# Binder mutations against a helix-turn-helix transcriptional regulator from Pseudomonadota

Target sequence: MSSTLSENFQKRLRTARIARNLNQEQLALRAGLQTSAISHFETGTRKPSFDNLKHLADALEVTTDYLLGRSTNMDSSANTVDRLHRHYSGLSSEYQDVAEEIIQMLVKKSKTKYKGNK

Starting binder: SPLTREERRARLEDIAEDYREVIRRDPDLARRIRSLARRVERLIDEDNPRQAERLLYIFGEGAEVLAEEYAEEDDDD

Predicted complex (target, then binder):
Amino acid sequence: MSSTLSENFQKRLRTARIARNLNQEQLALRAGLQTSAISHFETGTRKPSFDNLKHLADALEVTTDYLLGRSTNMDSSANTVDRLHRHYSGLSSEYQDVAEEIIQMLVKKSKTKYKGNK
Amino acid sequence: SPLTREERRARLEDIAEDYREVIRRDPDLARRIRSLARRVERLIDEDNPRQAERLLYIFGEGAEVLAEEYAEEDDDD
């Protein structure tokens, strides 16, 4: 049985979309794509560009590695800060100040996890 | 439908509980987390439920990220 990059992408895209409780139209809106593009990606009649892949991964909150079949982990802590920044931009300044401090706390903790006096 | 003020307070209490594990293990963060929790509490009581829900989402995700990082430190397999 041959496993191709295209087959992994088709299955992973659909799996992630369903796991996030999105229909094709909702995913398309999040990714800045046409609904027909999602349908074509999931049926394999069209291959995504690299930009499509990045936008789909961001919209589904997964890595491009997961969509390409290079990782089994659908969730990525590396994308969490980017997700939080999207929610941050919709806040008024009082709420943004607090949200920014929360986000900075997460970035600082990540850096101190690897502690060398460098 | 948006969360009521009471539901937002209940969500904050759940988030605060998740942060207590982090506070116990990392006292350097404890002062910051407590200050943030008080500021979040004041803002979620305001008459702006959409803003409050977004802030609670961010604060709650922070607790989950930190809790997962400390759980990884305990994994000695």

All structures and changes in binding reported here were predicted by computation, not measured.

## Design 1: p.Glu72Gln

Note: p.Glu72Gln was expected to leave the complex about as strong as before. Binder Glu72, in helix 3, had formed a salt bridge with target Lys113, whereas neutral glutamine made no lasting contact. The bridge apparently mattered little, and the starting binder remained the running best.

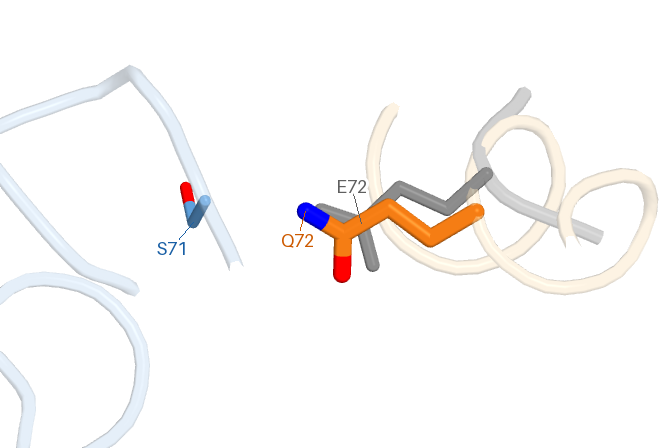
p.Glu72Gln near target Ser71, with the old side chain gray, the new one orange and target residues blue. Throughout, dashed lines are the polar contacts of just the one model drawn; a bond that most other predictions lack is treated as absent in the text.

## Design 2: p.Glu53Tyr

The p.Glu53Tyr variant was predicted to bind more avidly than the running best. In helix 3, glutamate had made no steady contact, and tyrosine only grazed target His87. Elsewhere, target Lys109 switched salt-bridge partners from binder Glu73 to Asp26, and some packing was lost. These contacts did not clearly explain the gain. Tyr53 was carried forward.

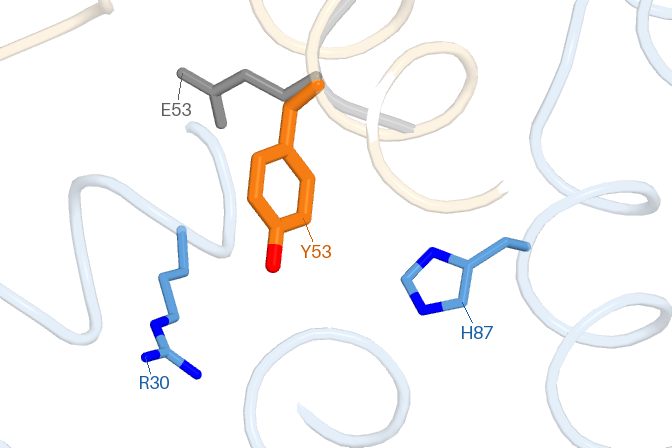
p.Glu53Tyr with target Arg30 and His87.

## Design 3: p.Gln51Asn

Benchmarked against the running best, p.Gln51Asn ranked about equally for predicted binding. The shorter amide in helix 3 still packed against target Leu91 and Tyr95 and hydrogen-bonded to the Ser92 backbone. Its lost bonds to the target's Gly90 backbone and Ser92 side chain seemed dispensable. Gln51 stayed.

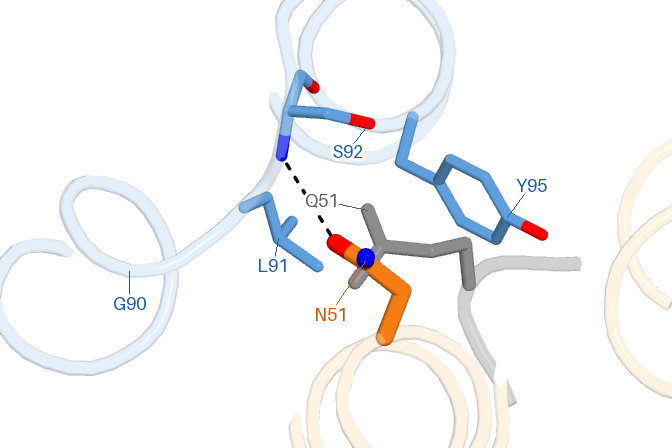
p.Gln51Asn with target Gly90, Leu91, Ser92 and Tyr95.

## Design 4: p.Leu29Phe/p.Leu36Tyr/p.Val40Ala/p.Gly62Leu

Here was the deal with p.Leu29Phe/p.Leu36Tyr/p.Val40Ala/p.Gly62Leu: it was predicted to bind far worse, and was dropped. In helix 2, Leu29 and Leu36 had both rested on target Met105, while Val40 brushed Val98 and Ile102. Binder Gly62, in helix 3, had lain near target Leu106. The added bulk may have crowded this face, but the variant could not be placed reliably on the target, leaving the cause uncertain.

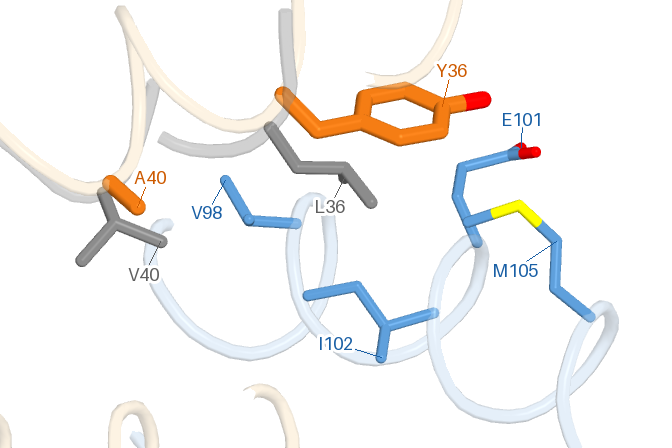
p.Leu36Tyr and p.Val40Ala with target Val98, Glu101, Ile102 and Met105.

## Design 5: p.Pro2Tyr/p.Glu46Arg/p.Arg50Glu/p.Glu61Thr

The set p.Pro2Tyr/p.Glu46Arg/p.Arg50Glu/p.Glu61Thr was expected to strengthen the complex. Binder loop residue Glu46 had hydrogen-bonded to target Tyr95 but sat beside the like-charged Glu94. Arginine gave up that bond and formed a salt bridge with Glu94.

In helix 3, Thr61 kept the packing on target Leu84 but lost the bridge to Arg83, and Glu50 skimmed target Gly90. Binder Tyr2 made no steady contact, while Tyr53 and Arg54 settled against target His87. Turning repulsion into attraction plausibly helped, although no mutation was tested alone. All four were carried forward.

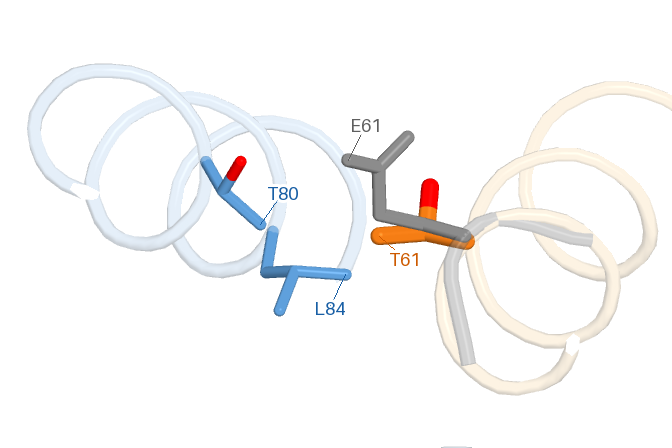
p.Glu61Thr with target Thr80 and Leu84.

## Design 6: p.Arg32Tyr/p.Leu43Glu/p.Ile58Val/p.Glu73Tyr

The p.Arg32Tyr/p.Leu43Glu/p.Ile58Val/p.Glu73Tyr variant was predicted to bind less avidly than the running best. In helix 2, Tyr32 gained hydrogen bonds to target Glu101, but Glu43 lost leucine's packing on target Glu94 and Val98 and its backbone bond to Tyr95. The smaller Val58, in helix 3, no longer reached target His87 or Tyr88. Binder Tyr73 made no steady contact, and the pose shifted. Thinner hydrophobic packing may have outweighed the new bonds. Nothing was kept.

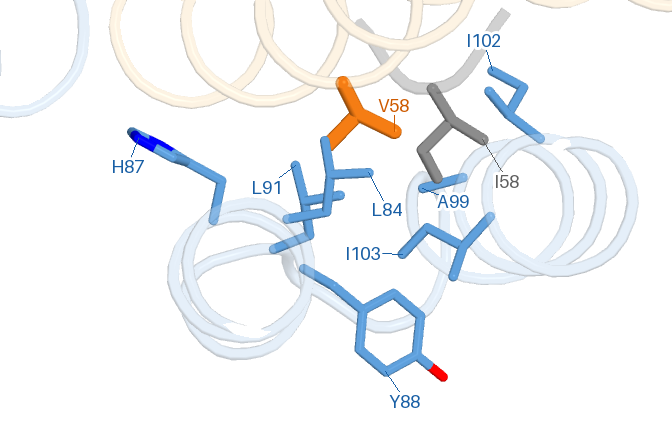
p.Ile58Val with target Leu84, His87, Tyr88, Leu91, Ala99, Ile102 and Ile103.

## Design 7: p.Arg32Lys/p.Tyr53Asp

Against the running best, p.Arg32Lys/p.Tyr53Asp ranked about level for predicted binding. Binder Arg32 had touched target Met105 near the like-charged Lys108; lysine instead bridged to target Glu101. Binder Asp53 lost the ring's packing on target His87 and only grazed Asn21. The effects may have cancelled, or both may have been small. Neither mutation was kept.

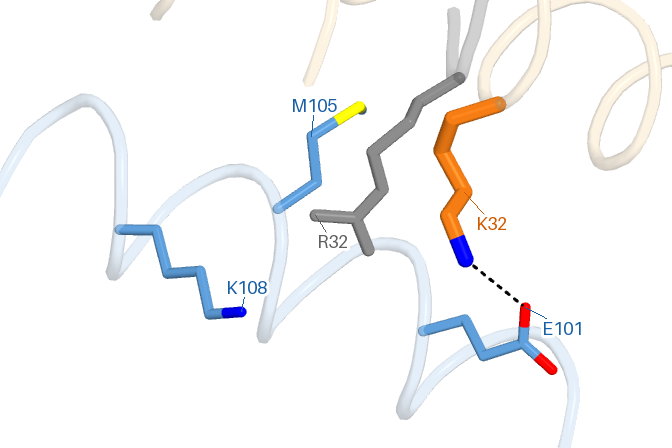
p.Arg32Lys with target Glu101, Met105 and Lys108.

## Design 8: p.Tyr53Thr/p.Arg54Val

The verdict on p.Tyr53Thr/p.Arg54Val was weaker predicted binding. In helix 3, Thr53 touched target His55 instead of His87. Val54 still packed on target His87 and Leu91, but could not hydrogen-bond to His87 and no longer met Gly90. Binder Ile58 also lost target His87 and Tyr88. A looser fit around His87 was a plausible cause, and the pair was discarded.

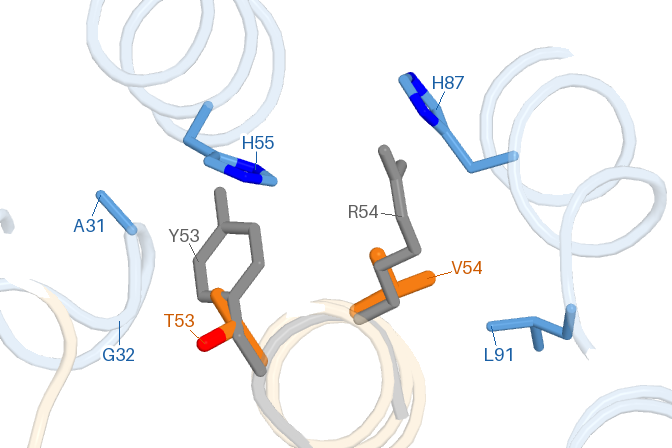
p.Tyr53Thr and p.Arg54Val with target Ala31, Gly32, His55, His87 and Leu91.

## Design 9: p.Arg46Lys

Note: p.Arg46Lys was expected to leave the strength of the complex essentially unchanged. Lysine preserved the binder loop's salt bridge with target Glu94, suggesting that either positive side chain could serve. Arg46 stayed.

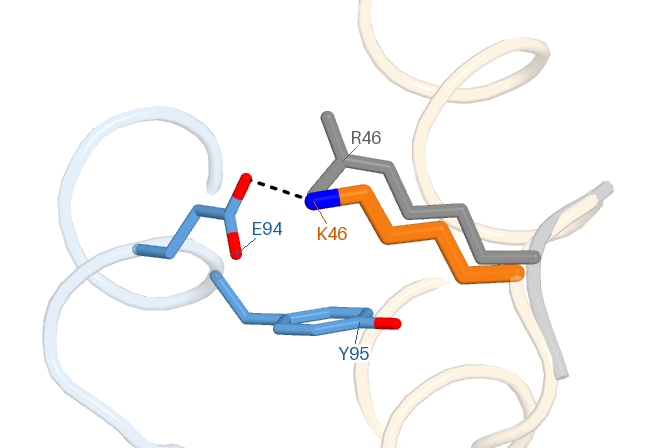
p.Arg46Lys with target Glu94 and Tyr95.

## Design 10: p.Tyr2Gln/p.Arg32Lys/p.Leu36Ala/p.Arg54His

The p.Tyr2Gln/p.Arg32Lys/p.Leu36Ala/p.Arg54His variant was expected to bind about as well as the running best. Binder position 2 still lacked steady contacts, and Lys32 this time behaved like arginine. His54 retained the hydrogen bond to target His87 and the packing on His87, Gly90 and Leu91, which valine had only partly managed. Binder Ala36 gave up leucine's close packing on target Glu101, Ile102 and Met105, with no evident net cost. The running best stood.

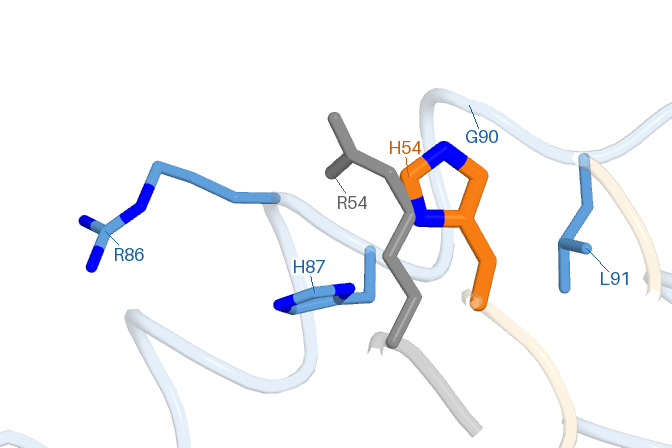
p.Arg54His with target Arg86, His87, Gly90 and Leu91.

## Design 11: p.Arg39Tyr/p.Leu55Tyr/p.Tyr57Ile/p.Val65Phe

Compared with the running best, p.Arg39Tyr/p.Leu55Tyr/p.Tyr57Ile/p.Val65Phe ranked far lower for predicted binding and was set aside. Binder Arg39, in helix 2, had bridged to target Glu101. In helix 3, Leu55 had nestled against target Tyr95, Val98 and Ala99, Tyr57 against Arg83 and His87, and Val65 against Leu106. No trustworthy complex emerged, so crowding by the new rings and loss of the bridge were only possible explanations.

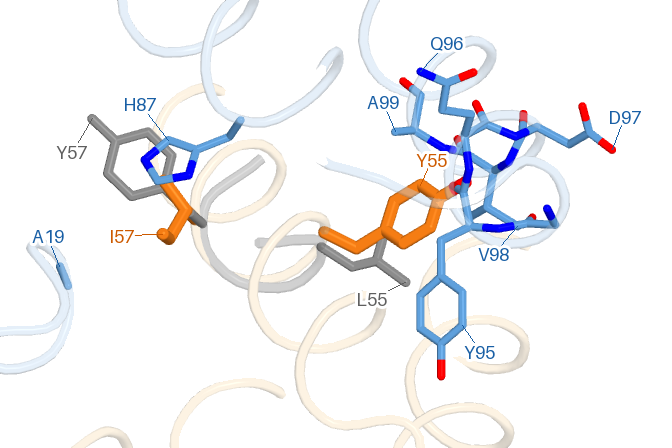
p.Leu55Tyr and p.Tyr57Ile laid onto the earlier pose, with target residues including His87, Tyr95, Val98 and Ala99.

## Design 12: p.Gln51Asn/p.Gly62Val

Here was the deal with p.Gln51Asn/p.Gly62Val: it was predicted to bind better. Asn51 made the same contacts as in design 3. Binder Gly62 had scarcely reached target Leu106, whereas valine packed against both Ile102 and Leu106. Binder Asn48 also gained target Tyr95, though Arg32 lost Met105 and Leu55 lost Val98. Since p.Gln51Asn alone had been neutral in an earlier background, valine filling a hydrophobic gap was the likelier cause. Both mutations were carried forward.

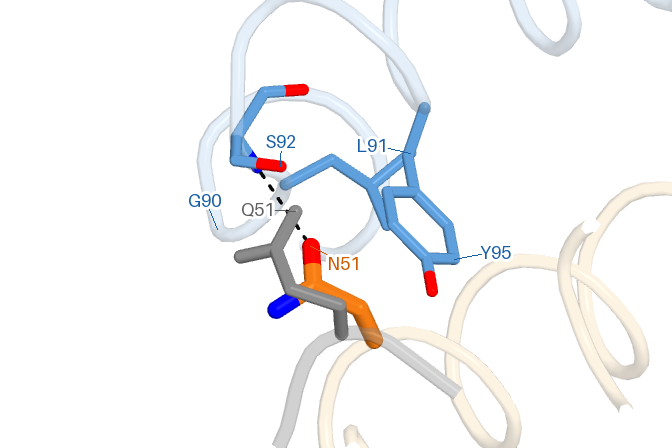
p.Gln51Asn with target Gly90, Leu91, Ser92 and Tyr95.

## Design 13: p.Ser1Asn/p.Ile58Tyr/p.Val62Ser/p.Leu66Ala

The set p.Ser1Asn/p.Ile58Tyr/p.Val62Ser/p.Leu66Ala was expected to weaken the complex greatly. In helix 3, Tyr58 lost target His87 and Tyr88, polar Ser62 lost Ile102, and Ala66 kept only a glancing contact with Leu106. The pose shifted, with the binder's previously free first residue now hydrogen-bonding to target Gln34 and Arg46. Those bonds apparently could not offset the disrupted hydrophobic face. Nothing was kept.

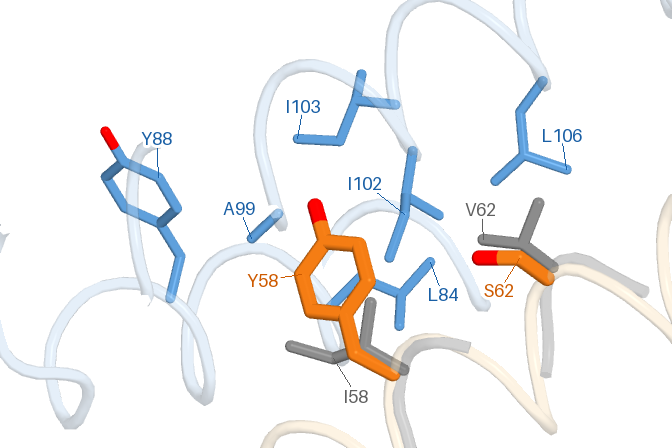
p.Ile58Tyr and p.Val62Ser with target Leu84, Tyr88, Ala99, Ile102, Ile103 and Leu106.

## Design 14: p.Arg32Ile/p.Leu43Ile/p.Arg46Trp/p.Thr61Phe

The p.Arg32Ile/p.Leu43Ile/p.Arg46Trp/p.Thr61Phe variant was predicted to bind far less avidly than the running best. Binder Ile32 packed on target Met105 and Lys108, and Phe61 reached beyond Leu84 to target Arg70 and Thr80. However, target Glu94 lost its packing with binder position 43 and its salt bridge with position 46, and the pose moved. Those losses may have contributed, but no single cause was isolated. The variant was dropped.

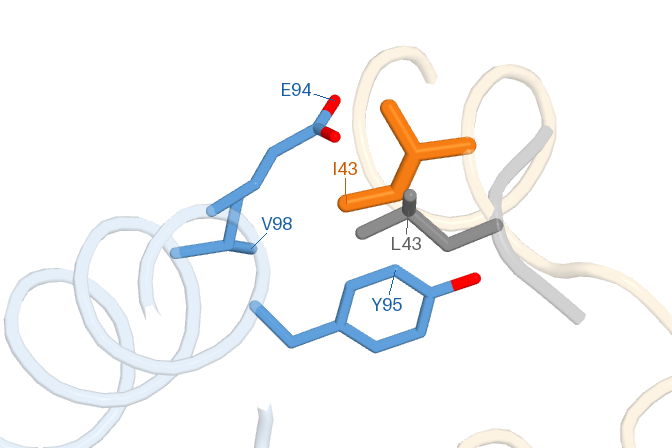
p.Leu43Ile with target Glu94, Tyr95 and Val98.

## Design 15: p.Asn51Asp/p.Phe59Leu/p.Val62Leu/p.Glu73Met

Benchmarked against the running best, p.Asn51Asp/p.Phe59Leu/p.Val62Leu/p.Glu73Met ranked far lower for predicted binding. Along helix 3, Asp51 added a hydrogen bond to target Ser92, Leu59 still touched Ile102, and Met73 lost a bridge to Lys113. Binder Leu62 kept target Leu106 but lost Ile102, while Ile58 lost Ile102 and Ile103. Leucine at 62, also present in design 4, may have been too large, though it was never tested alone. The running best held.

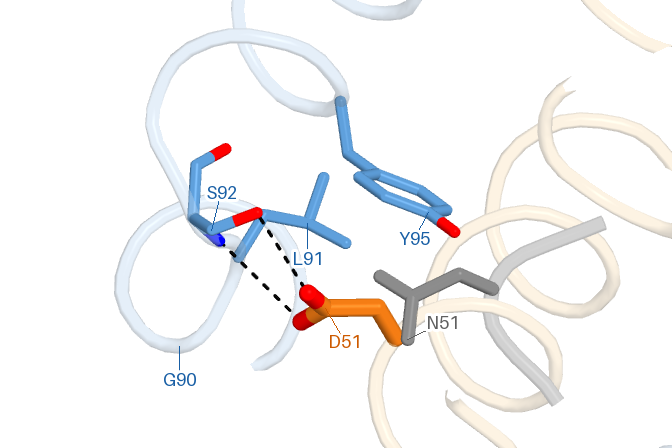
p.Asn51Asp with target Gly90, Leu91, Ser92 and Tyr95.

## Design 16: p.Glu21Ala/p.Asn48Asp

The verdict on p.Glu21Ala/p.Asn48Asp was about the same predicted binding. Position 21, in helix 1, had no steady target contact with either residue. In the binder loop, Asp48 only brushed target Tyr95, where asparagine had packed, and binder Glu73 lost its bridge to target Lys113. Both contacts seemed minor, and neither mutation was kept.

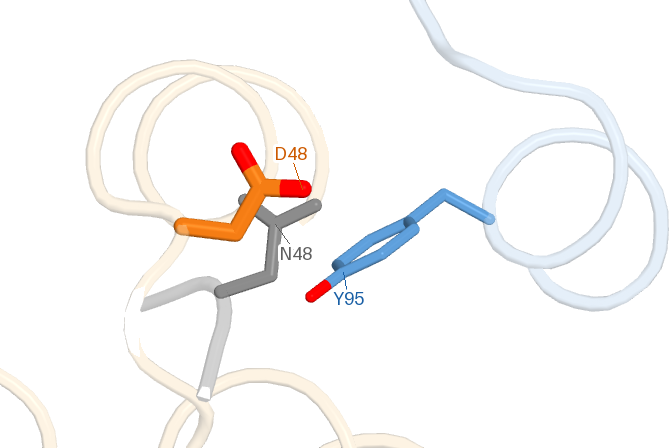
p.Asn48Asp with target Tyr95.

## The final binder

Design 12 was the best overall, with a confidently modelled interface and far better predicted binding than the start. It carried p.Pro2Tyr/p.Glu46Arg/p.Arg50Glu/p.Gln51Asn/p.Glu53Tyr/p.Glu61Thr/p.Gly62Val.

Final sequence: SYLTREERRARLEDIAEDYREVIRRDPDLARRIRSLARRVERLIDRDNPENAYRLLYIFGTVAEVLAEEYAEEDDDD

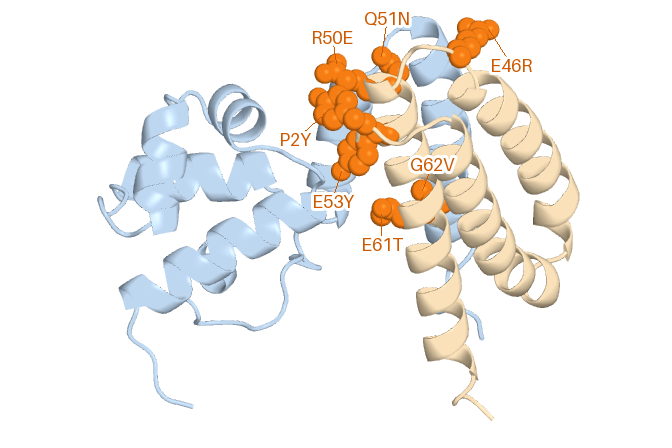
The final complex, with the target pale blue, the binder pale orange and side chains that differ from the start as orange spheres.

## What this target wants from a binder

The predictions favored a closely fitted hydrophobic face on binder helices 2 and 3. Binder Leu43 and Leu55 covered target Tyr95, Ile58 spanned Leu84, His87, Tyr88, Ala99, Ile102 and Ile103, and Phe59, Val62, Val65 and Leu66 lined Ile102 and Leu106. Position 62 appeared to suit a compact, nonpolar side chain such as valine.

Around that face, they favored arginine or lysine at binder position 46, opposite target Glu94, and arginine or histidine at 54, able to hydrogen-bond to target His87. Tyrosine at binder position 53 helped when introduced, but was not clearly essential later. Either amide served at 51, and salt bridges to target Lys113 appeared dispensable.

The predictions disfavored combinations that put larger aromatic rings at binder positions 29, 36, 55, 58 or 65, glutamate at 43, valine at 54 or 58, or serine or leucine at 62. Because these mutations came in groups, each warning remained an inference. Extra hydrogen bonds did not rescue designs whose central packing had loosened.